Designing a nanobody against a DUF982 protein

The target was a DUF982 domain-containing protein from a Neorhizobium species.

Target sequence: MDNPKVATVKVRLPGEGAYRELTSIVDLADALMKEWPFEGSSPARYRARVKCLDAMNGLCGPEDARTAFIAACREAGIDFVSGWSVCLKRRSEF

Starting nanobody, numbered sequentially along the chain: QVQLVESGGGLVQAEGSLRLSCLVSGDTRVYFGIGWYRQAPGKQREFVARILLSGRIDYADSVRGRFTISKDNSKKTLYLQMGSLQPEDTAVYYCRLDFYDDYWGQGTQVTVSS

All structures and binding outcomes here were computed rather than measured.

The first round combined G33A in CDR1 with F99Y in CDR3. Gly33 had no steady contact, while Phe99 lay against the target's Leu53. With both in place, the binder was predicted to outbind the starting design, and it became the working design. Ala33 grazed the target's Met33, Tyr99 kept the Leu53 contact, and the binder's Asp58 gained a salt bridge to target Lys34. Alanine may have steadied the loop, but neither replacement could be credited alone.

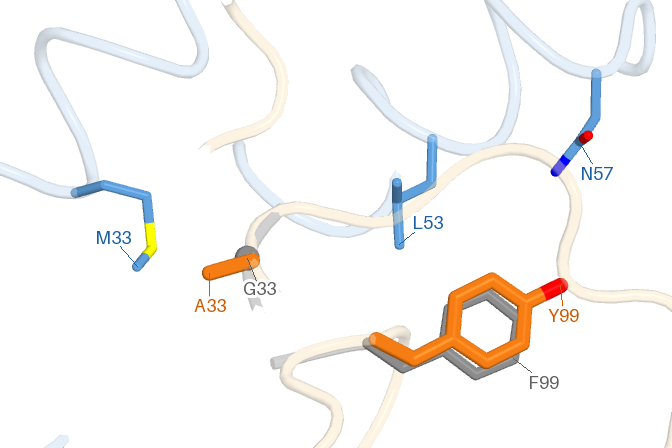
G33A and F99Y near target Met33, Leu53 and Asn57, with old side chains gray, new ones orange and target residues blue. Dashes in these pictures mark polar contacts in a single prediction; the description keeps to bonds found in a majority of the models.

Next came R29F and Y100F. Arg29, in CDR1, only brushed the target's Met1. Tyr100, in CDR3, rested on target Val50, Leu53 and Asp54 and hydrogen-bonded to Asp54 and Asn57. As a variant of the working design, the pair was a much weaker predicted binder. No reliable pose emerged. Losing the tyrosine hydroxyl was a plausible cause, although R29F could have contributed.

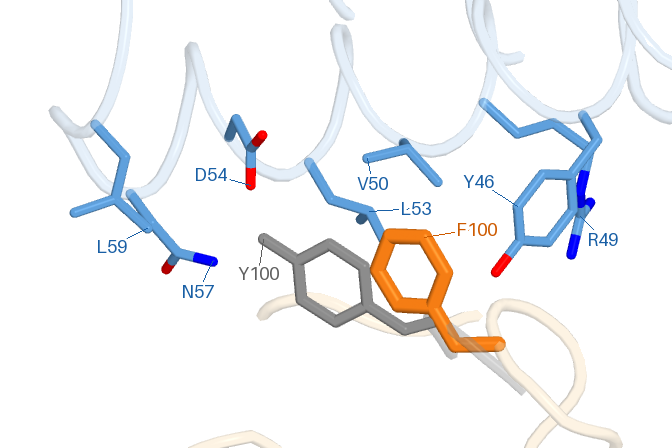
Y100F, overlaid on the earlier pose, with target Val50, Leu53, Asp54 and Asn57.

F32Y altered a CDR1 ring that touched the target's Ala29, Met33, Arg49, Cys52 and Leu53. Versus the working design, this variant was predicted to be about as good a binder, and it was not kept. Tyr32 added a hydrogen bond to the backbone of Arg49 but left Cys52, and the binder's Asp58 lost its salt bridge. The gains and losses may have cancelled.

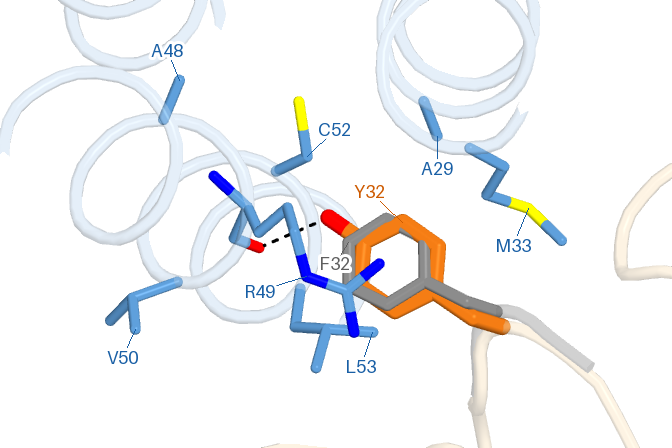
F32Y among target Ala29, Met33, Arg49, Cys52 and Leu53.

The fourth round paired R56Y with D98A. Arg56, in CDR2, sat against the target's like-charged Lys34, while Asp98, in CDR3, touched target Met33 and formed a salt bridge with Arg49. With these replacements, the modelled binder underperformed the working design. Tyr56 kept the Lys34 contact without the positive charge, but Ala98 hardly reached either former partner. Those losses, and that of the binder's Asp58 salt bridge, perhaps outweighed new CDR2 contacts with target Asp30.

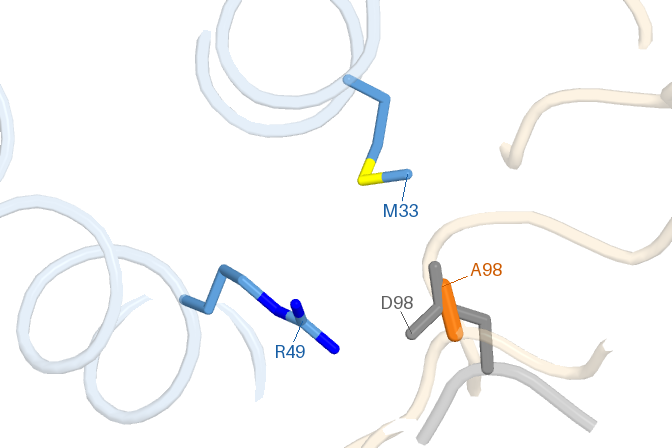
D98A beside target Met33 and Arg49.

Y99R and Y100W then replaced the neighboring CDR3 tyrosines, both of which leaned on the target's Leu53. This variant of the working design was computed to bind far more weakly. It had no dependable pose. Arginine put a charge beside a hydrophobic contact, and the bulkier tryptophan probably could not reproduce the hydrogen bonds of Tyr100; either might have been responsible.

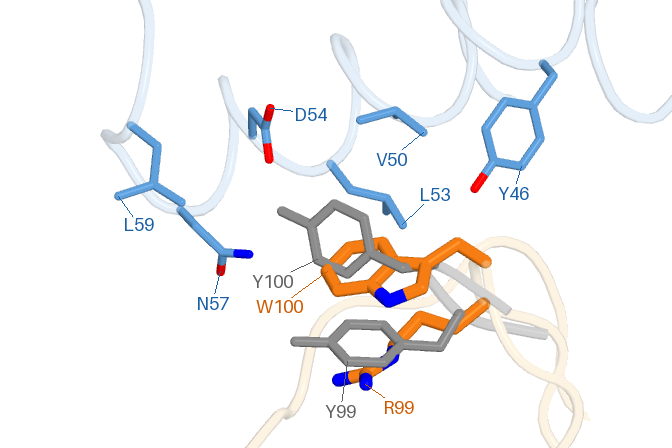
Y99R and Y100W with target Val50, Leu53, Asp54 and Asn57.

G55R and D58T both lay in CDR2, where Gly55 had no lasting contact and Asp58 formed the salt bridge to target Lys34. Against the working design, the variant was expected to bind about equally well, and it was set aside. Arg55 only skimmed the target's Met1, and Thr58 made no steady contact. The salt bridge therefore seemed dispensable, as exposed ion pairs often are.

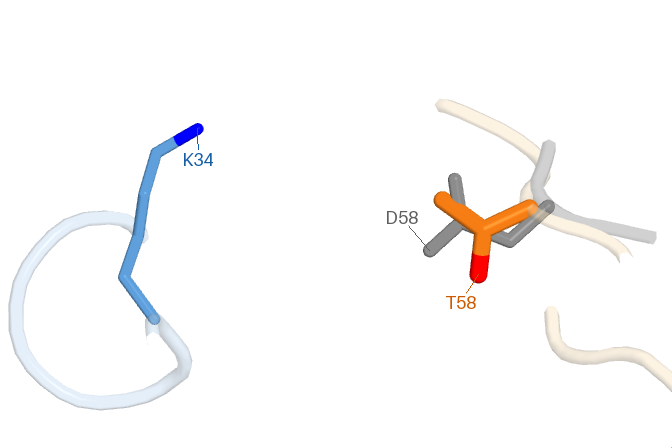
D58T near target Lys34.

F32L returned to the ring lying among the target's Ala29, Met33, Arg49, Cys52 and Leu53. With leucine there, the binder was predicted to outbind the working design, and the replacement was carried forward. Leu32 touched only Met33, Arg49 and Leu53, and the salt bridges of binder Asp58 and Asp98 disappeared. However, the binder's Arg50 hydrogen-bonded to the backbone of target Met33, while its Leu52 and Ser54 engaged target Asp30. A smaller hydrophobic side chain may have let the two surfaces settle together more comfortably.

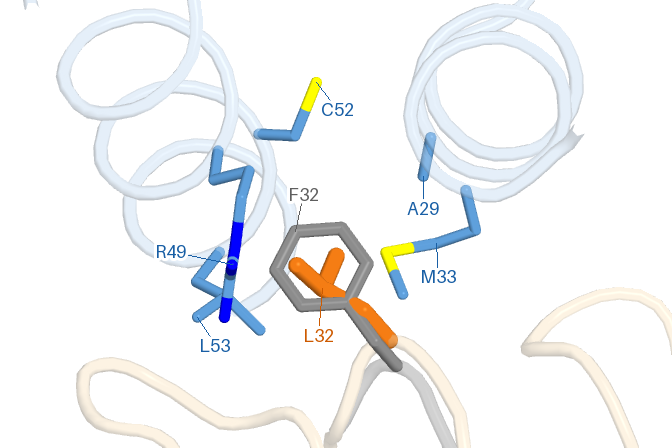
F32L with target Ala29, Met33, Arg49, Cys52 and Leu53.

The eighth round tested Y100E alone, at the tyrosine that covered target Val50 and Leu53 and bonded to Asp54 and Asn57. As a variant of the working design, it was a far weaker binder in the prediction. Glu100 lost all those interactions and placed its negative charge near that of Asp54. This single replacement implied that the site favored a neutral ring with a hydrogen-bond donor over an acid.

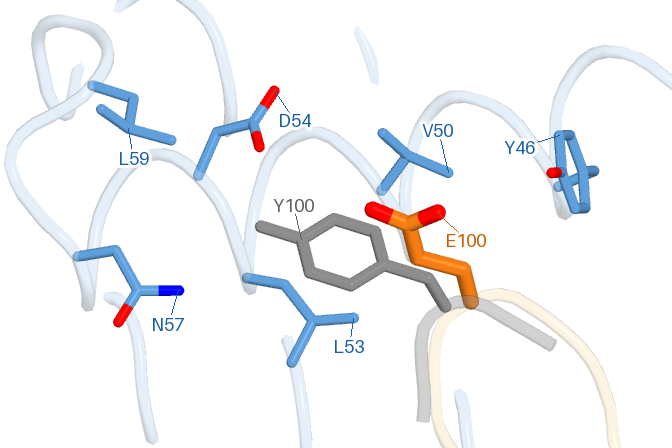
Y100E facing target Val50, Leu53, Asp54 and Asn57.

A33D was tried with Y99V. Ala33 lightly touched the target's Met33, while Tyr99 rested on target Leu53 and made a backbone hydrogen bond to Arg49. Versus the working design, the variant was predicted to be much the weaker binder. Val99 scarcely reached Leu53 and lost the hydrogen bond, and Asp33 brought a charge next to the nonpolar Met33. Both were plausible costs, which a new salt bridge from binder Arg56 to target Asp30 apparently did not repay.

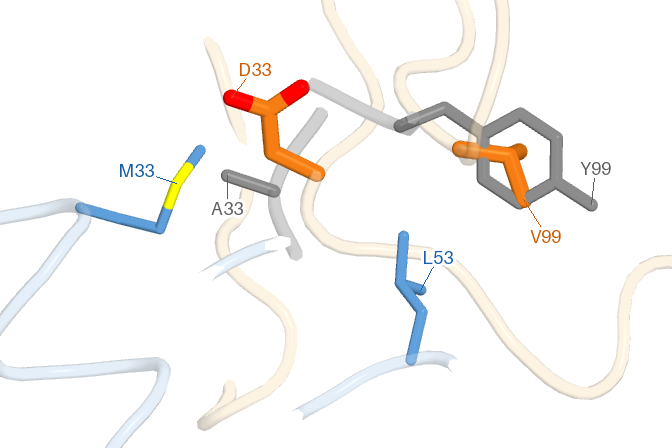
A33D and Y99V beside target Met33 and Leu53.

Y31K changed a CDR1 tyrosine that made only glancing contact with the target's Leu53. With this replacement, the binder was computed to fall far short of the working design. No trustworthy pose was found. So light a contact did not explain the loss; Tyr31 may instead have supported the shape of the binder's own loops.

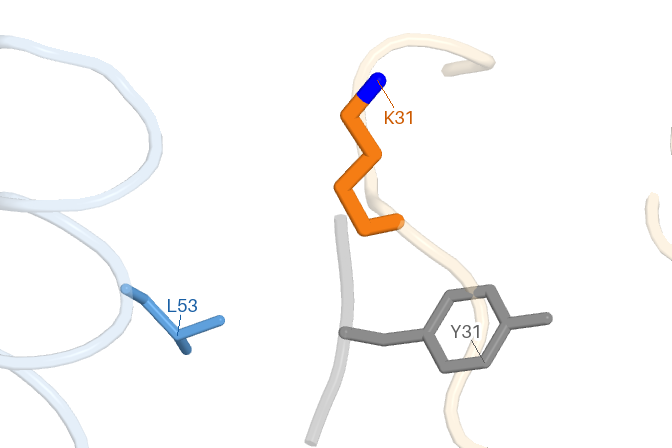
Y31K, overlaid on the earlier pose, near target Leu53.

L32K and Y100M followed. Leu32 sat against target Met33, Arg49 and Leu53, and Tyr100 held its hydrogen bonds to target Asp54 and Asn57. The resulting variant was predicted to bind much more weakly than the working design. Its placement was uncertain. Lysine would have brought a positive charge into a largely nonpolar site beside Arg49, while methionine offered neither ring nor hydroxyl.

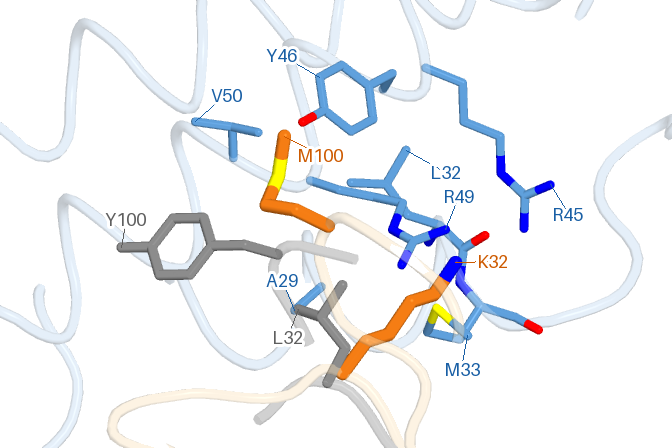
L32K and Y100M, overlaid on the earlier pose, with target Ala29, Met33, Tyr46, Arg49 and Val50.

The twelfth round joined Y100E to D101Y. Unlike the closely engaged Tyr100, Asp101 merely brushed the target's Tyr46 and Arg49. Beside the working design, this variant was expected to be by far the weaker binder. Glu100 made only faint contacts, and Tyr101 just reached Arg49. A tyrosine one position along evidently could not stand in for the one removed.

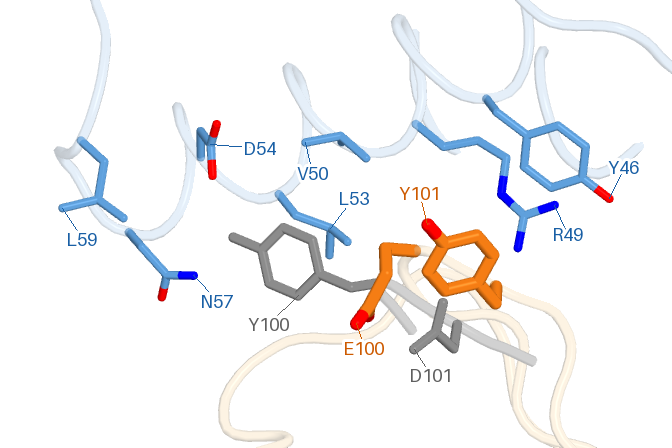
Y100E and D101Y with target Tyr46, Arg49, Val50, Leu53 and Asp54.

Y99N and Y100F again changed both tyrosines lying on the target's Leu53. With the pair in place, the modelled binder greatly underperformed the working design. It could not be positioned with confidence. Phenylalanine had now fared badly at position 100 twice, consistent with a need for the hydroxyl, but never alone; here the loss of the ring at 99 could also have mattered.

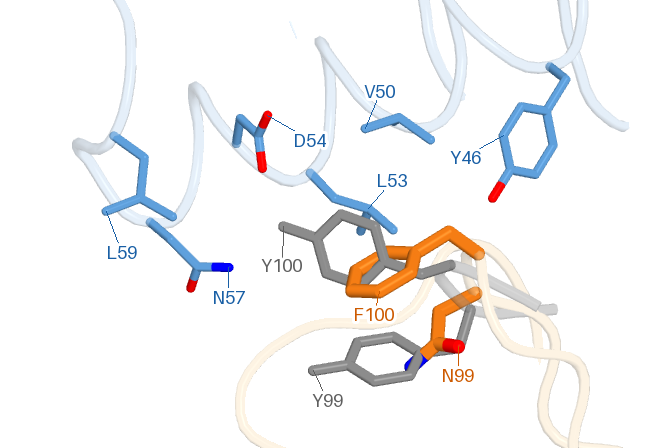
Y99N and Y100F with target Val50, Leu53, Asp54 and Asn57.

V30I lengthened a CDR1 side chain that rested on the target's Met56. As a variant of the working design, it was predicted to be an equally effective binder, and valine was retained. Ile30 made the same contact, so its extra carbon seemed to find nothing useful to cover.

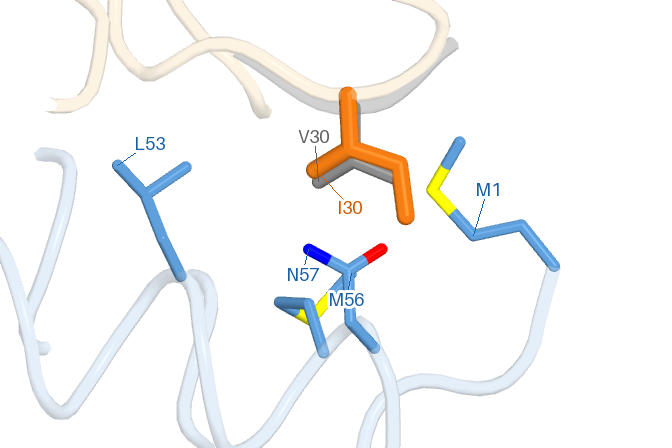
V30I near target Met1, Leu53, Met56 and Asn57.

Y100V was then combined with D102N, which replaced the CDR3 acid forming a salt bridge with target Arg49. Tyr100 still spanned the target's Val50, Leu53, Asp54 and Asn57. Versus the working design, the variant was computed to be much weaker. Val100 only grazed the surface, Asn102 had no steady partner, and the binder's Tyr99 lost its backbone hydrogen bond. CDR3 had probably loosened at several points, so the cost of the salt bridge alone remained unknown.

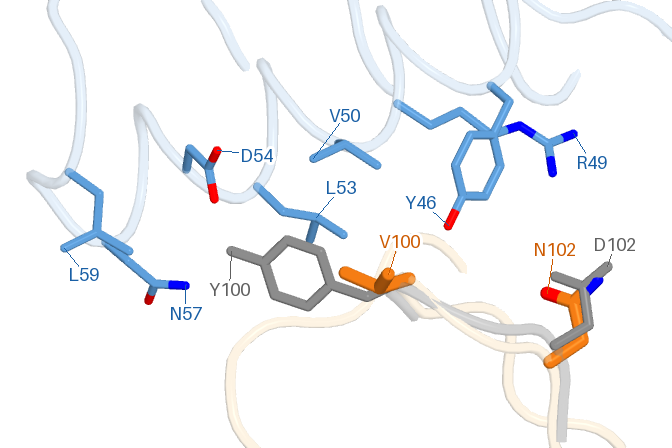
Y100V and D102N with target Arg49, Val50, Leu53, Asp54 and Asn57.

The sixteenth round introduced T28V in CDR1 and I57P in CDR2, where neither old residue had a steady contact. With both replacements, the binder was predicted to outbind the working design, and both were kept. The new residues also stayed clear of the target. However, the binder's Leu53 gained a backbone hydrogen bond to target Asp30, its Asp58 settled against target Lys34, and its Arg56 no longer lay near the like-charged target Arg20. The effect was presumably indirect, perhaps through proline stiffening CDR2, though the two replacements were never separated.

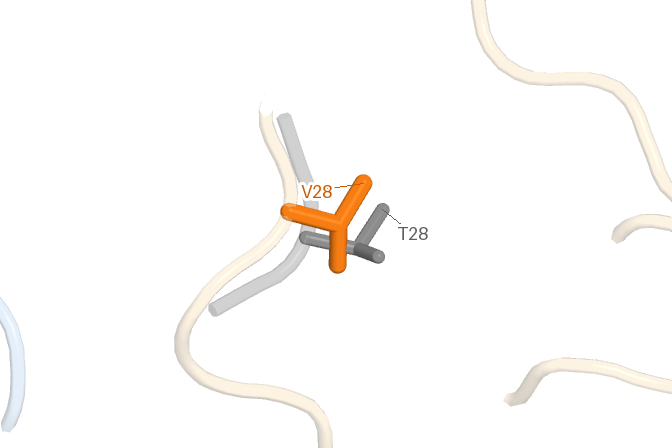
T28V, with no target residue close enough to be drawn.

A33F and D98Q changed two residues beside the target's Met33, which Ala33 touched lightly and Asp98 more fully. This variant of the working design was a far weaker predicted binder. Phe33 did press against Met33, but Gln98 left it, and the binder's Asp102 lost its salt bridge to target Arg49. The large ring may have crowded the interface, or the acid at 98 may have been missed.

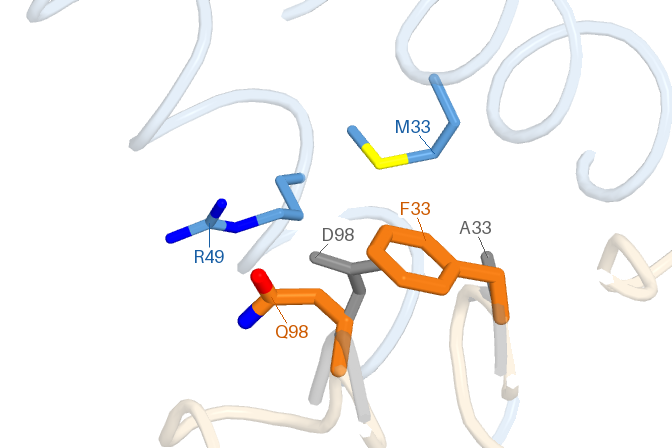
A33F and D98Q with target Met33 and Arg49.

L32Y replaced the leucine lying against target Met33, Arg49 and Leu53. Versus the working design, the variant was predicted to be much the weaker binder. Tyr32 reached target Ala29 and hydrogen-bonded to the backbone of Arg49, as it had earlier, but the binder's Leu52, Leu53 and Ser54 all lost interactions with target Asp30. Tyrosine had matched phenylalanine before, and both had now trailed leucine, suggesting that a ring here hindered the close approach of CDR2.

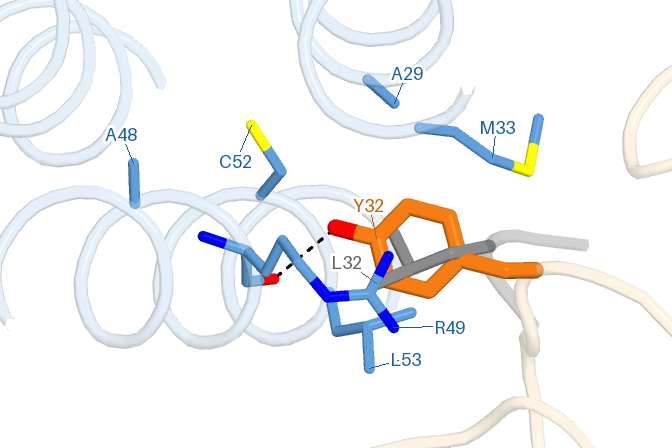
L32Y among target Ala29, Met33, Arg49, Cys52 and Leu53.

The best design overall was that of the sixteenth round, carrying T28V, F32L, G33A, I57P and F99Y. It had a confidently modelled interface and was predicted to bind far better than the starting nanobody.

Final sequence: QVQLVESGGGLVQAEGSLRLSCLVSGDVRVYLAIGWYRQAPGKQREFVARILLSGRPDYADSVRGRFTISKDNSKKTLYLQMGSLQPEDTAVYYCRLDYYDDYWGQGTQVTVSS

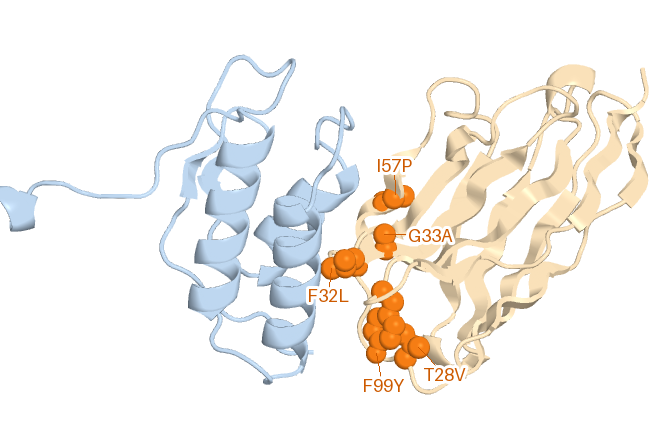
The final complex, with the target pale blue, the binder pale orange and side chains that differ from the start as orange spheres.

On this mostly helical face of the target, the predictions favored a tyrosine at binder position 100, covering target Val50 and Leu53 and hydrogen-bonding to Asp54 and Asn57. They favored leucine at 32 against the target's Met33, Arg49 and Leu53, tyrosine at 99 against that same Leu53, and valine or isoleucine at 30 against target Met56. Tyr31 was worth keeping despite its light contact. The best design also held CDR2 against target Asp30 through backbone hydrogen bonds, with proline at 57, and kept alanine at 33, Asp98 beside target Met33 and Asp102 paired with target Arg49, although none of these was tested alone.

The predictions argued against an acid at binder position 100, a ring at 32 and lysine at 31. Less certainly, they disfavored any other substitute for Tyr100, a charge at 32, a charged or bulky residue at 33, and the loss of the ring at 99 or the acids at 98 and 102.